# Mutating a nanobody against calpastatin

The target is calpastatin, possibly a single domain of it: MSDRHDLQRFVSAQETVWQQVIAELRSGHKRTHWMWFVFPQLQGLGHSAMARRYAISGLDEATAYLEHELLGSRLKTCCEIVNSLEGASVAQVFGHPDDLKFHSSMTLFAHVAGEQSPYQAALIKYFNGQEDAQTLRLLKQ

The starting nanobody, numbered sequentially along its chain: EVQLVESGGGLVQAGGSLRLSCVASGISLEDNYNAWYRQPPGNERDWVATIYGDKTYYADSVKGRFTVSRDNAKNTLYLQMNSLEPEDTATYYCWDYDDNIWGQGTLVTVSS

Computed backbone of the complex, before any changes:
């Protein structure tokens, strides 16, 4: 299958910063600016050029993202590192507003991957099992 | 040339008020997350407040005392700080999250 969603944009963006992303997440403190293309969120939540560039268009793209050998495994890895952190809130790990972006991203991918996924585990650990309401509204379209 | 320039800092007694301004040039603040951070002497920068559209968010330490606002026509971000405490002493920075641009900061000193 060709890359009809242009998932290559995520691969290219992550290529230059991947080791830094992992190091920051393992330390429990995100310090550099990579949220849009590491924890992508659904289209319609942001209006800047970066937010639009890396927005996920819908459930078909989210599914393709998770099925992508590199991107799917990387999202799983990042999420599992965040889930393994002890004694930190999402606000302490990501800062503001990236804590909101993590919530929206985990809601999107939990919706696709299901209740046994690390994305659902993130919602349980950090958000008391609550899904991001804006993401859910946009998904009804 | 893109820049954010803070102003309005100074020395104030505890219980007083200050209003900080952050004027943006070369970028538009309107569609972006804009934030205030502060750096107390000898400490790391701490998040203070964020505005996005008509939504505002505050750190627990400033809720009820500080108000963030934006005037899109003037391309200016504001922070109204009331009931100031000595612990609010810091250099205050404005930040445009989406373009990742920081100002140079304005010093606020709160004396007891």
């Amino acid at each position: 299958m060709s890359d009809r969603h242009d998932l290559q944009r995520f691969v290219s963006a992550q290529e230059t910063v991947w080791q830094q992303v992992i190091a920051e997440l393992r330390s429990g403190h995100k310090r550099t600016h990579w949220m849009w293309f590491v924890f992508p969120q659904l289209q319609g939540l942001g209006h800047s050029a970066m937010a639009r560039r890396y927005a996920i268009s819908g459930l078909d793209e989210a599914t393709a993202y998770l099925e992508h050998e590199l991107l799917g495994s990387r999202l799983k890895t990042c999420c599992e590192i965040v889930n393994s952190l002890e004694g930190a809130s999402v606000a302490q790990v990501f800062g503001h507003p990236d804590d909101l972006k993590f919530h929206s991203s985990m809601t999107l991918f939990a919706h696709v991957a299901g209740e046994q996924s690390p994305y659902q585990a993130a919602l349980i650990k950090y958000f008391n099992g609550q899904e991001d309401a804006q993401t859910l509204r946009l998904l009804k379209q | 040339e893109v820049q954010l320039v803070e102003s309005g800092g100074g020395l104030v007694q505890a219980g007083g008020s200050l209003r900080l301004s952050c004027v943006a040039s070369g970028i538009s603040l309107e569609d972006n997350y804009n934030a205030w951070y502060r750096q107390p002497p000898g400490n790391e920068r701490d998040w203070v407040a964020t505005i996005y559209g008509d939504k505002t968010y505050y750190a627990d330490s400033v809720k009820g005392r500080f108000t963030v606002s934006r005037d899109n026509a003037k391309n200016t971000l504001y922070l109204q700080m009331n009931s100031l405490e000595p612990e609010d002493t810091a250099t205050y920075y404005c930040w445009d999250y989406d373009d990742n641009i920081w100002g140079q900061g304005t010093l606020v000193t709160v004396s007891s």

All structures here are computed rather than measured, so every effect on binding is a prediction.

1. The first variant changes N to D at position 100, in CDR3, where the asparagine packs against target H33. The predicted effect is strongly negative, and the model cannot place the variant reliably. Aspartate is almost the same size as asparagine, so the added charge or the loss of the amide's hydrogen-bond donor may be responsible. The starting design remains the parent.

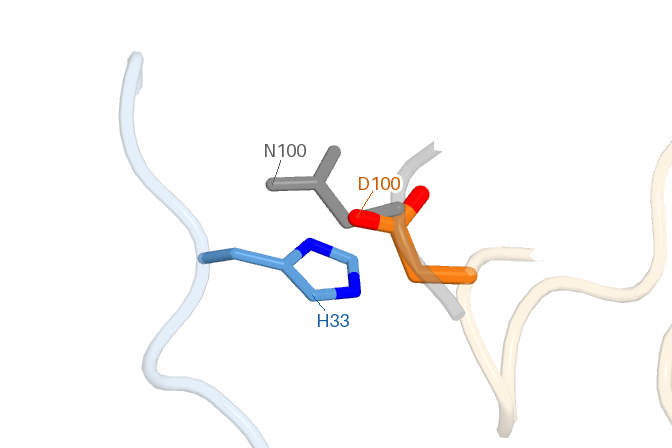
N to D at position 100 beside target H33, with the old side chain gray, the new one orange and the target blue. The close-ups each come from a single predicted structure, whose polar contacts are dashed; the text follows the consensus of the predictions, so the two can differ.

2. In CDR1, the mutation is Y to W at position 33, whose tyrosine rests on target P97. Predicted affinity rises sharply. Tryptophan keeps the proline contact and also reaches target L100, so its larger ring system probably covers more of this nonpolar patch. This variant becomes the parent.

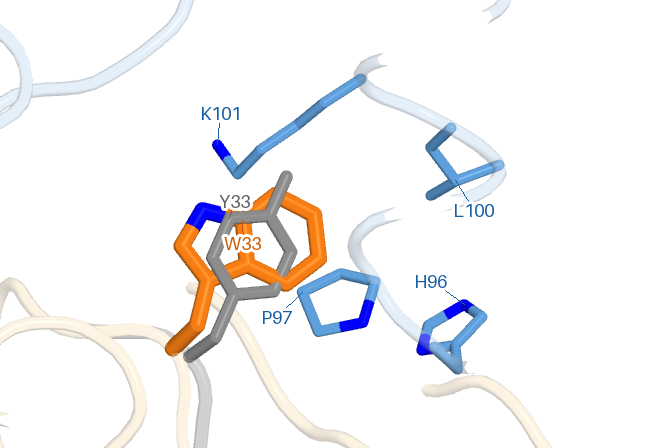
Y to W at position 33, with target H96, P97, L100 and K101.

3. Two mutations come together: Y to Q at position 57 and Y to Q at position 97. In CDR2, Y57 packs against target H96 and L100. In CDR3, Y97 lies against target H33, W36, P97, D98 and K101, hydrogen-bonding to target D98 and, through its own backbone, to target H33. The predicted loss is large, and the binding arrangement becomes uncertain. Glutamine probably cannot replace the broad aromatic surfaces, though the two effects cannot be separated.

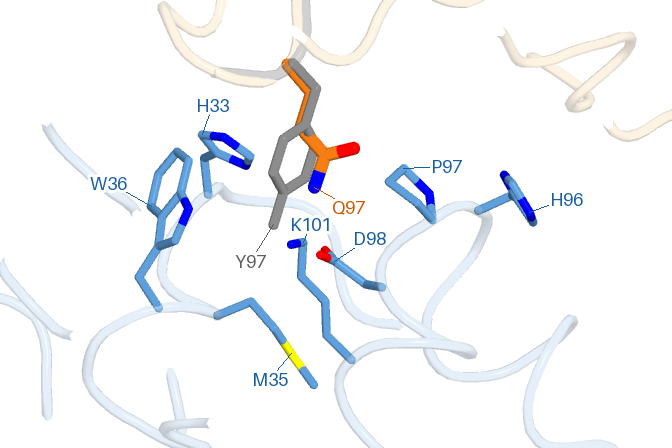
Y to Q at position 97, overlaid on the parent's pose near target H33, W36, P97 and D98.

4. This variant alters CDR2, with T to N at position 50 and K to L at position 55. T50 packs against target H96 and hydrogen-bonds to it, while K55 only grazes target Q134. The result is a much poorer predicted binder, with no dependable placement. Disturbing the threonine's close fit is a plausible cause, but the leucine may contribute.

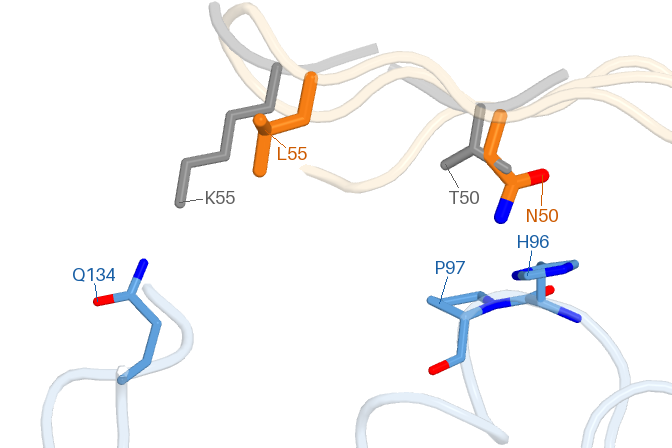
T to N at position 50 and K to L at position 55, with target H96, P97 and Q134.

5. Next come K to H at position 55 and D to S at position 98. The lysine makes glancing contact with target Q134, and the CDR3 aspartate sits against target S48 and hydrogen-bonds to it. By the model, the variant is far less likely to bind, and its position is unresolved. Serine may be too short to keep the bond, although neither mutation is tested alone.

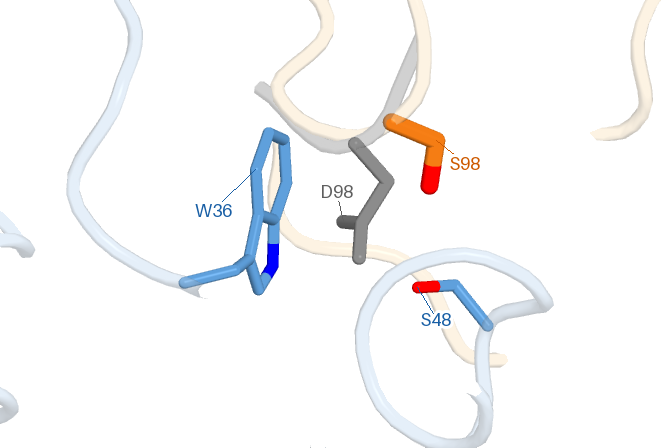
D to S at position 98, overlaid on the parent's pose beside target W36 and S48.

6. Here Y to V at position 57 accompanies D to E at position 98. The tyrosine covers target H96 and L100, and the aspartate bonds to target S48. Predicted affinity falls steeply, leaving no trustworthy picture of the contacts. Valine offers less packing surface, and glutamate keeps the charge but carries it farther out. Either could be costly.

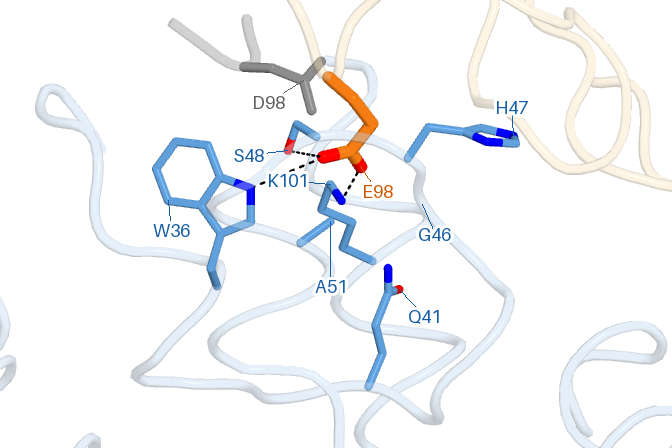
D to E at position 98, with target W36, H47, S48 and neighboring residues.

7. The mutations are D to V at position 31, in CDR1, and Y to H at position 52, in CDR2. In the parent, D31 brushes target S48, and Y52 hydrogen-bonds to the backbone of target H47. The predicted effect is positive. V31 packs against target H47 and S48, while H52 loses the hydrogen bond and only skims target L45 and G46. Better packing by the uncharged valine may outweigh that loss, but the gain belongs to the pair. Both are carried into the new parent.

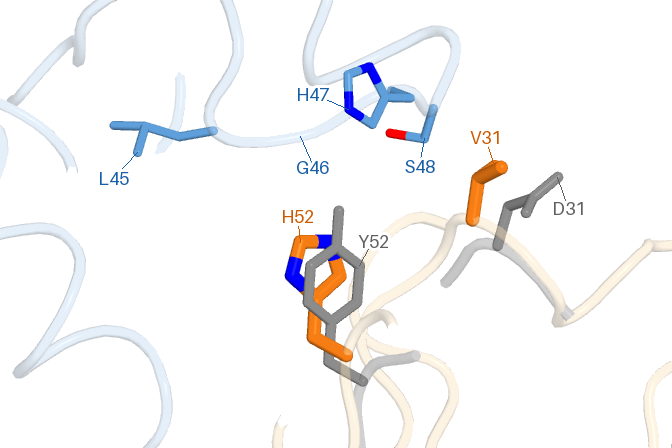
D to V at position 31 and Y to H at position 52, along target L45, G46, H47 and S48.

8. This variant combines W to M at position 33 with K to W at position 55. W33 spans target P97 and L100, and K55 now lies near the similarly charged target R137. There is a large predicted loss. M33 keeps only the proline contact, while W55 packs against target Q134. Any relief of charge repulsion seems insufficient to offset the reduced packing at position 33, though the bulky W55 could carry its own cost.

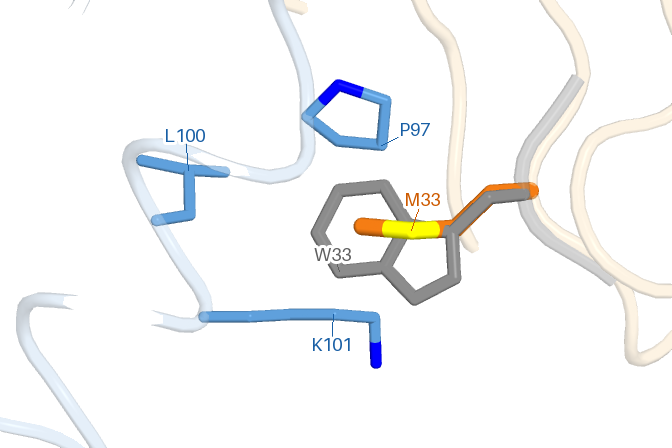
W to M at position 33, with target P97, L100 and K101.

9. A single mutation follows, D to F at position 98. In the current parent, this aspartate packs against target W36 and S48 and hydrogen-bonds to the serine. Predicted affinity drops sharply, and the model finds no convincing arrangement. Phenylalanine cannot make the bond and may be too bulky for the space.

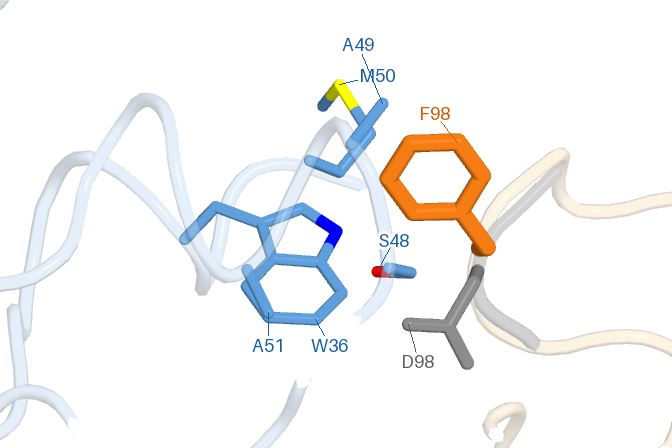
D to F at position 98, overlaid on the parent's pose near target W36, S48 and M50.

10. The next pair is W to N at position 33 and Y to I at position 57. Both original rings touch target L100, with W33 also on target P97 and Y57 on target H96. The variant is a far poorer predicted binder and cannot be placed with confidence. Removing both rings probably leaves this patch poorly covered, but their individual shares are unknown.

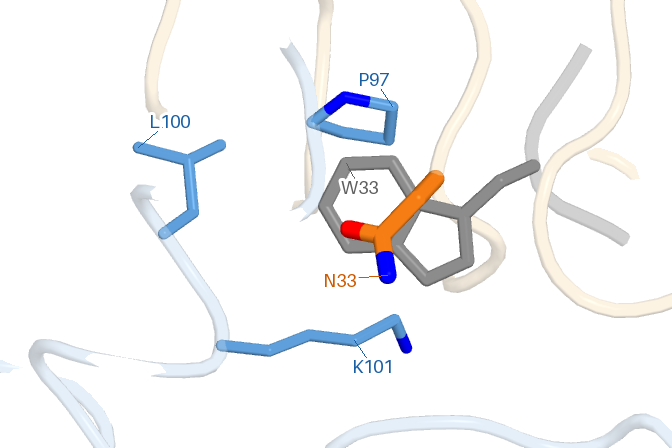
W to N at position 33, beside target P97, L100 and K101.

11. The mutation D to Y at position 98 replaces the aspartate that contacts target W36 and bonds to target S48. The predicted effect is strongly negative, and the new contacts are uncertain. Tyrosine can form hydrogen bonds, but its hydroxyl lies at the far end of a large ring. As with phenylalanine, the size and geometry seem unsuitable.

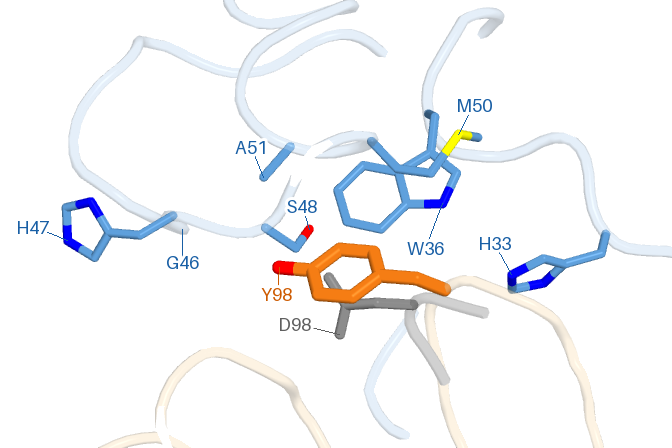
D to Y at position 98, overlaid on the parent's pose near target W36, H47 and S48.

12. Adjacent CDR3 residues change: Y to F at position 97 and D to K at position 98. Their original side chains hydrogen-bond to target D98 and S48, respectively. The model makes this variant much less likely to bind and gives it no reliable orientation. Losing the hydroxyl, substituting a long positive side chain for a short negative one, or both could explain this.

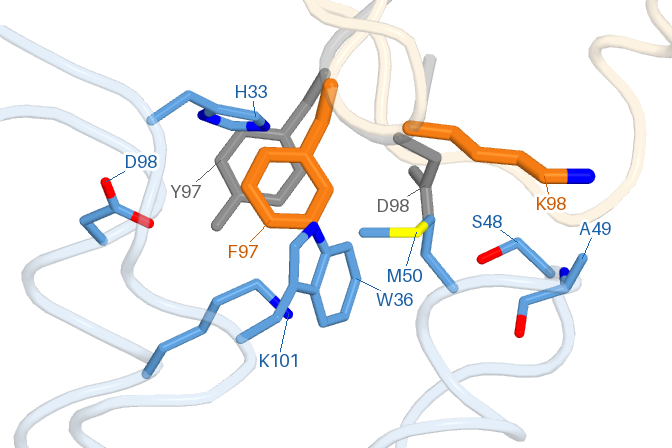
Y to F at position 97 and D to K at position 98, overlaid on the parent's pose near target W36, S48 and D98.

13. Now Y to F at position 97 is made alone, removing just the hydroxyl from the ring that contacts target H33, W36, P97, D98 and K101. Predicted affinity falls a long way. F97 retains all that packing and the backbone hydrogen bond to target H33, but the bond to target D98 disappears. That bond therefore appears crucial, perhaps because a carboxylate covered by a ring needs a polar partner.

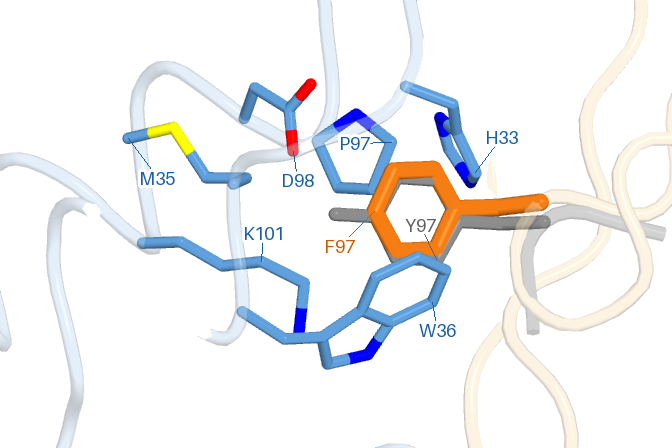
Y to F at position 97, among target H33, W36, P97, D98 and K101.

14. This variant pairs T to I at position 50 with D to N at position 98. T50 hydrogen-bonds to target H96, and binder D98 to target S48. The predicted loss is severe, with no well-defined complex. Isoleucine lacks the threonine's hydroxyl, while asparagine preserves the aspartate's shape without its charge. Either could weaken a polar contact.

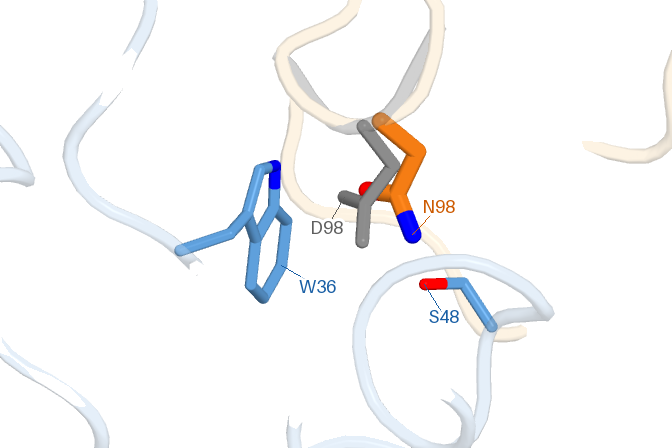
D to N at position 98, overlaid on the parent's pose beside target W36 and S48.

15. The mutation is N to Y at position 100, where the asparagine rests against target H33. The predicted effect is negative, though milder than with aspartate. Y100 still packs on the histidine and adds a hydrogen bond to the backbone of target R31, so the contacts do not explain the loss. The parent is retained.

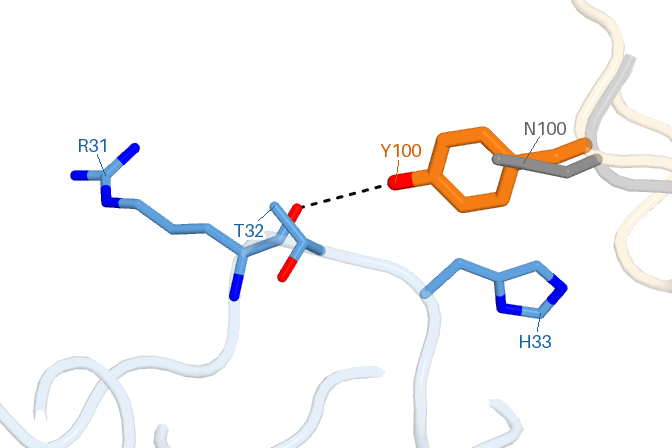
N to Y at position 100, with target R31, T32 and H33.

The best design is variant 7, a far better predicted binder than the start, with a confidently modeled interface. It carries D to V at position 31, Y to W at position 33 and Y to H at position 52: EVQLVESGGGLVQAGGSLRLSCVASGISLEVNWNAWYRQPPGNERDWVATIHGDKTYYADSVKGRFTVSRDNAKNTLYLQMNSLEPEDTATYYCWDYDDNIWGQGTLVTVSS

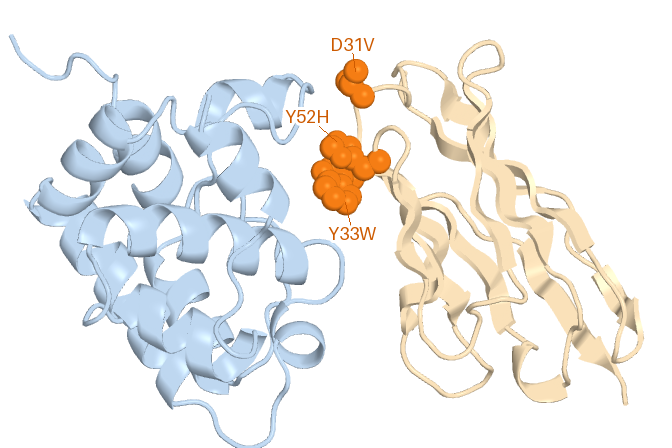
The final complex, with the target pale blue, the binder pale orange and side chains that differ from the start as orange spheres.

Against this target, the predictions favor aromatic packing combined with precisely placed hydrogen bonds. The clearest preferences in the binder are tryptophan at 33, covering target P97 and L100, and tyrosine at 97, packing broadly while bonding to target D98. They also favor aspartate at binder position 98, against target W36 and S48, and asparagine at 100, against target H33. Valine at 31 and histidine at 52 are favored as a pair along the target's L45 to S48 loop.

Target H96 is surrounded by binder T50 and Y57 and by the untested framework residues Y37 and W47. Keeping the small hydroxyl side chain at 50 and the ring at 57 looks prudent, although both were changed only in combination. The same caveat applies to K55, where no replacement accompanies a gain despite the nearby target R137.

The predictions argue against smaller side chains at binder position 33, removing the hydroxyl at 97, aromatic rings at 98, and aspartate or tyrosine at 100.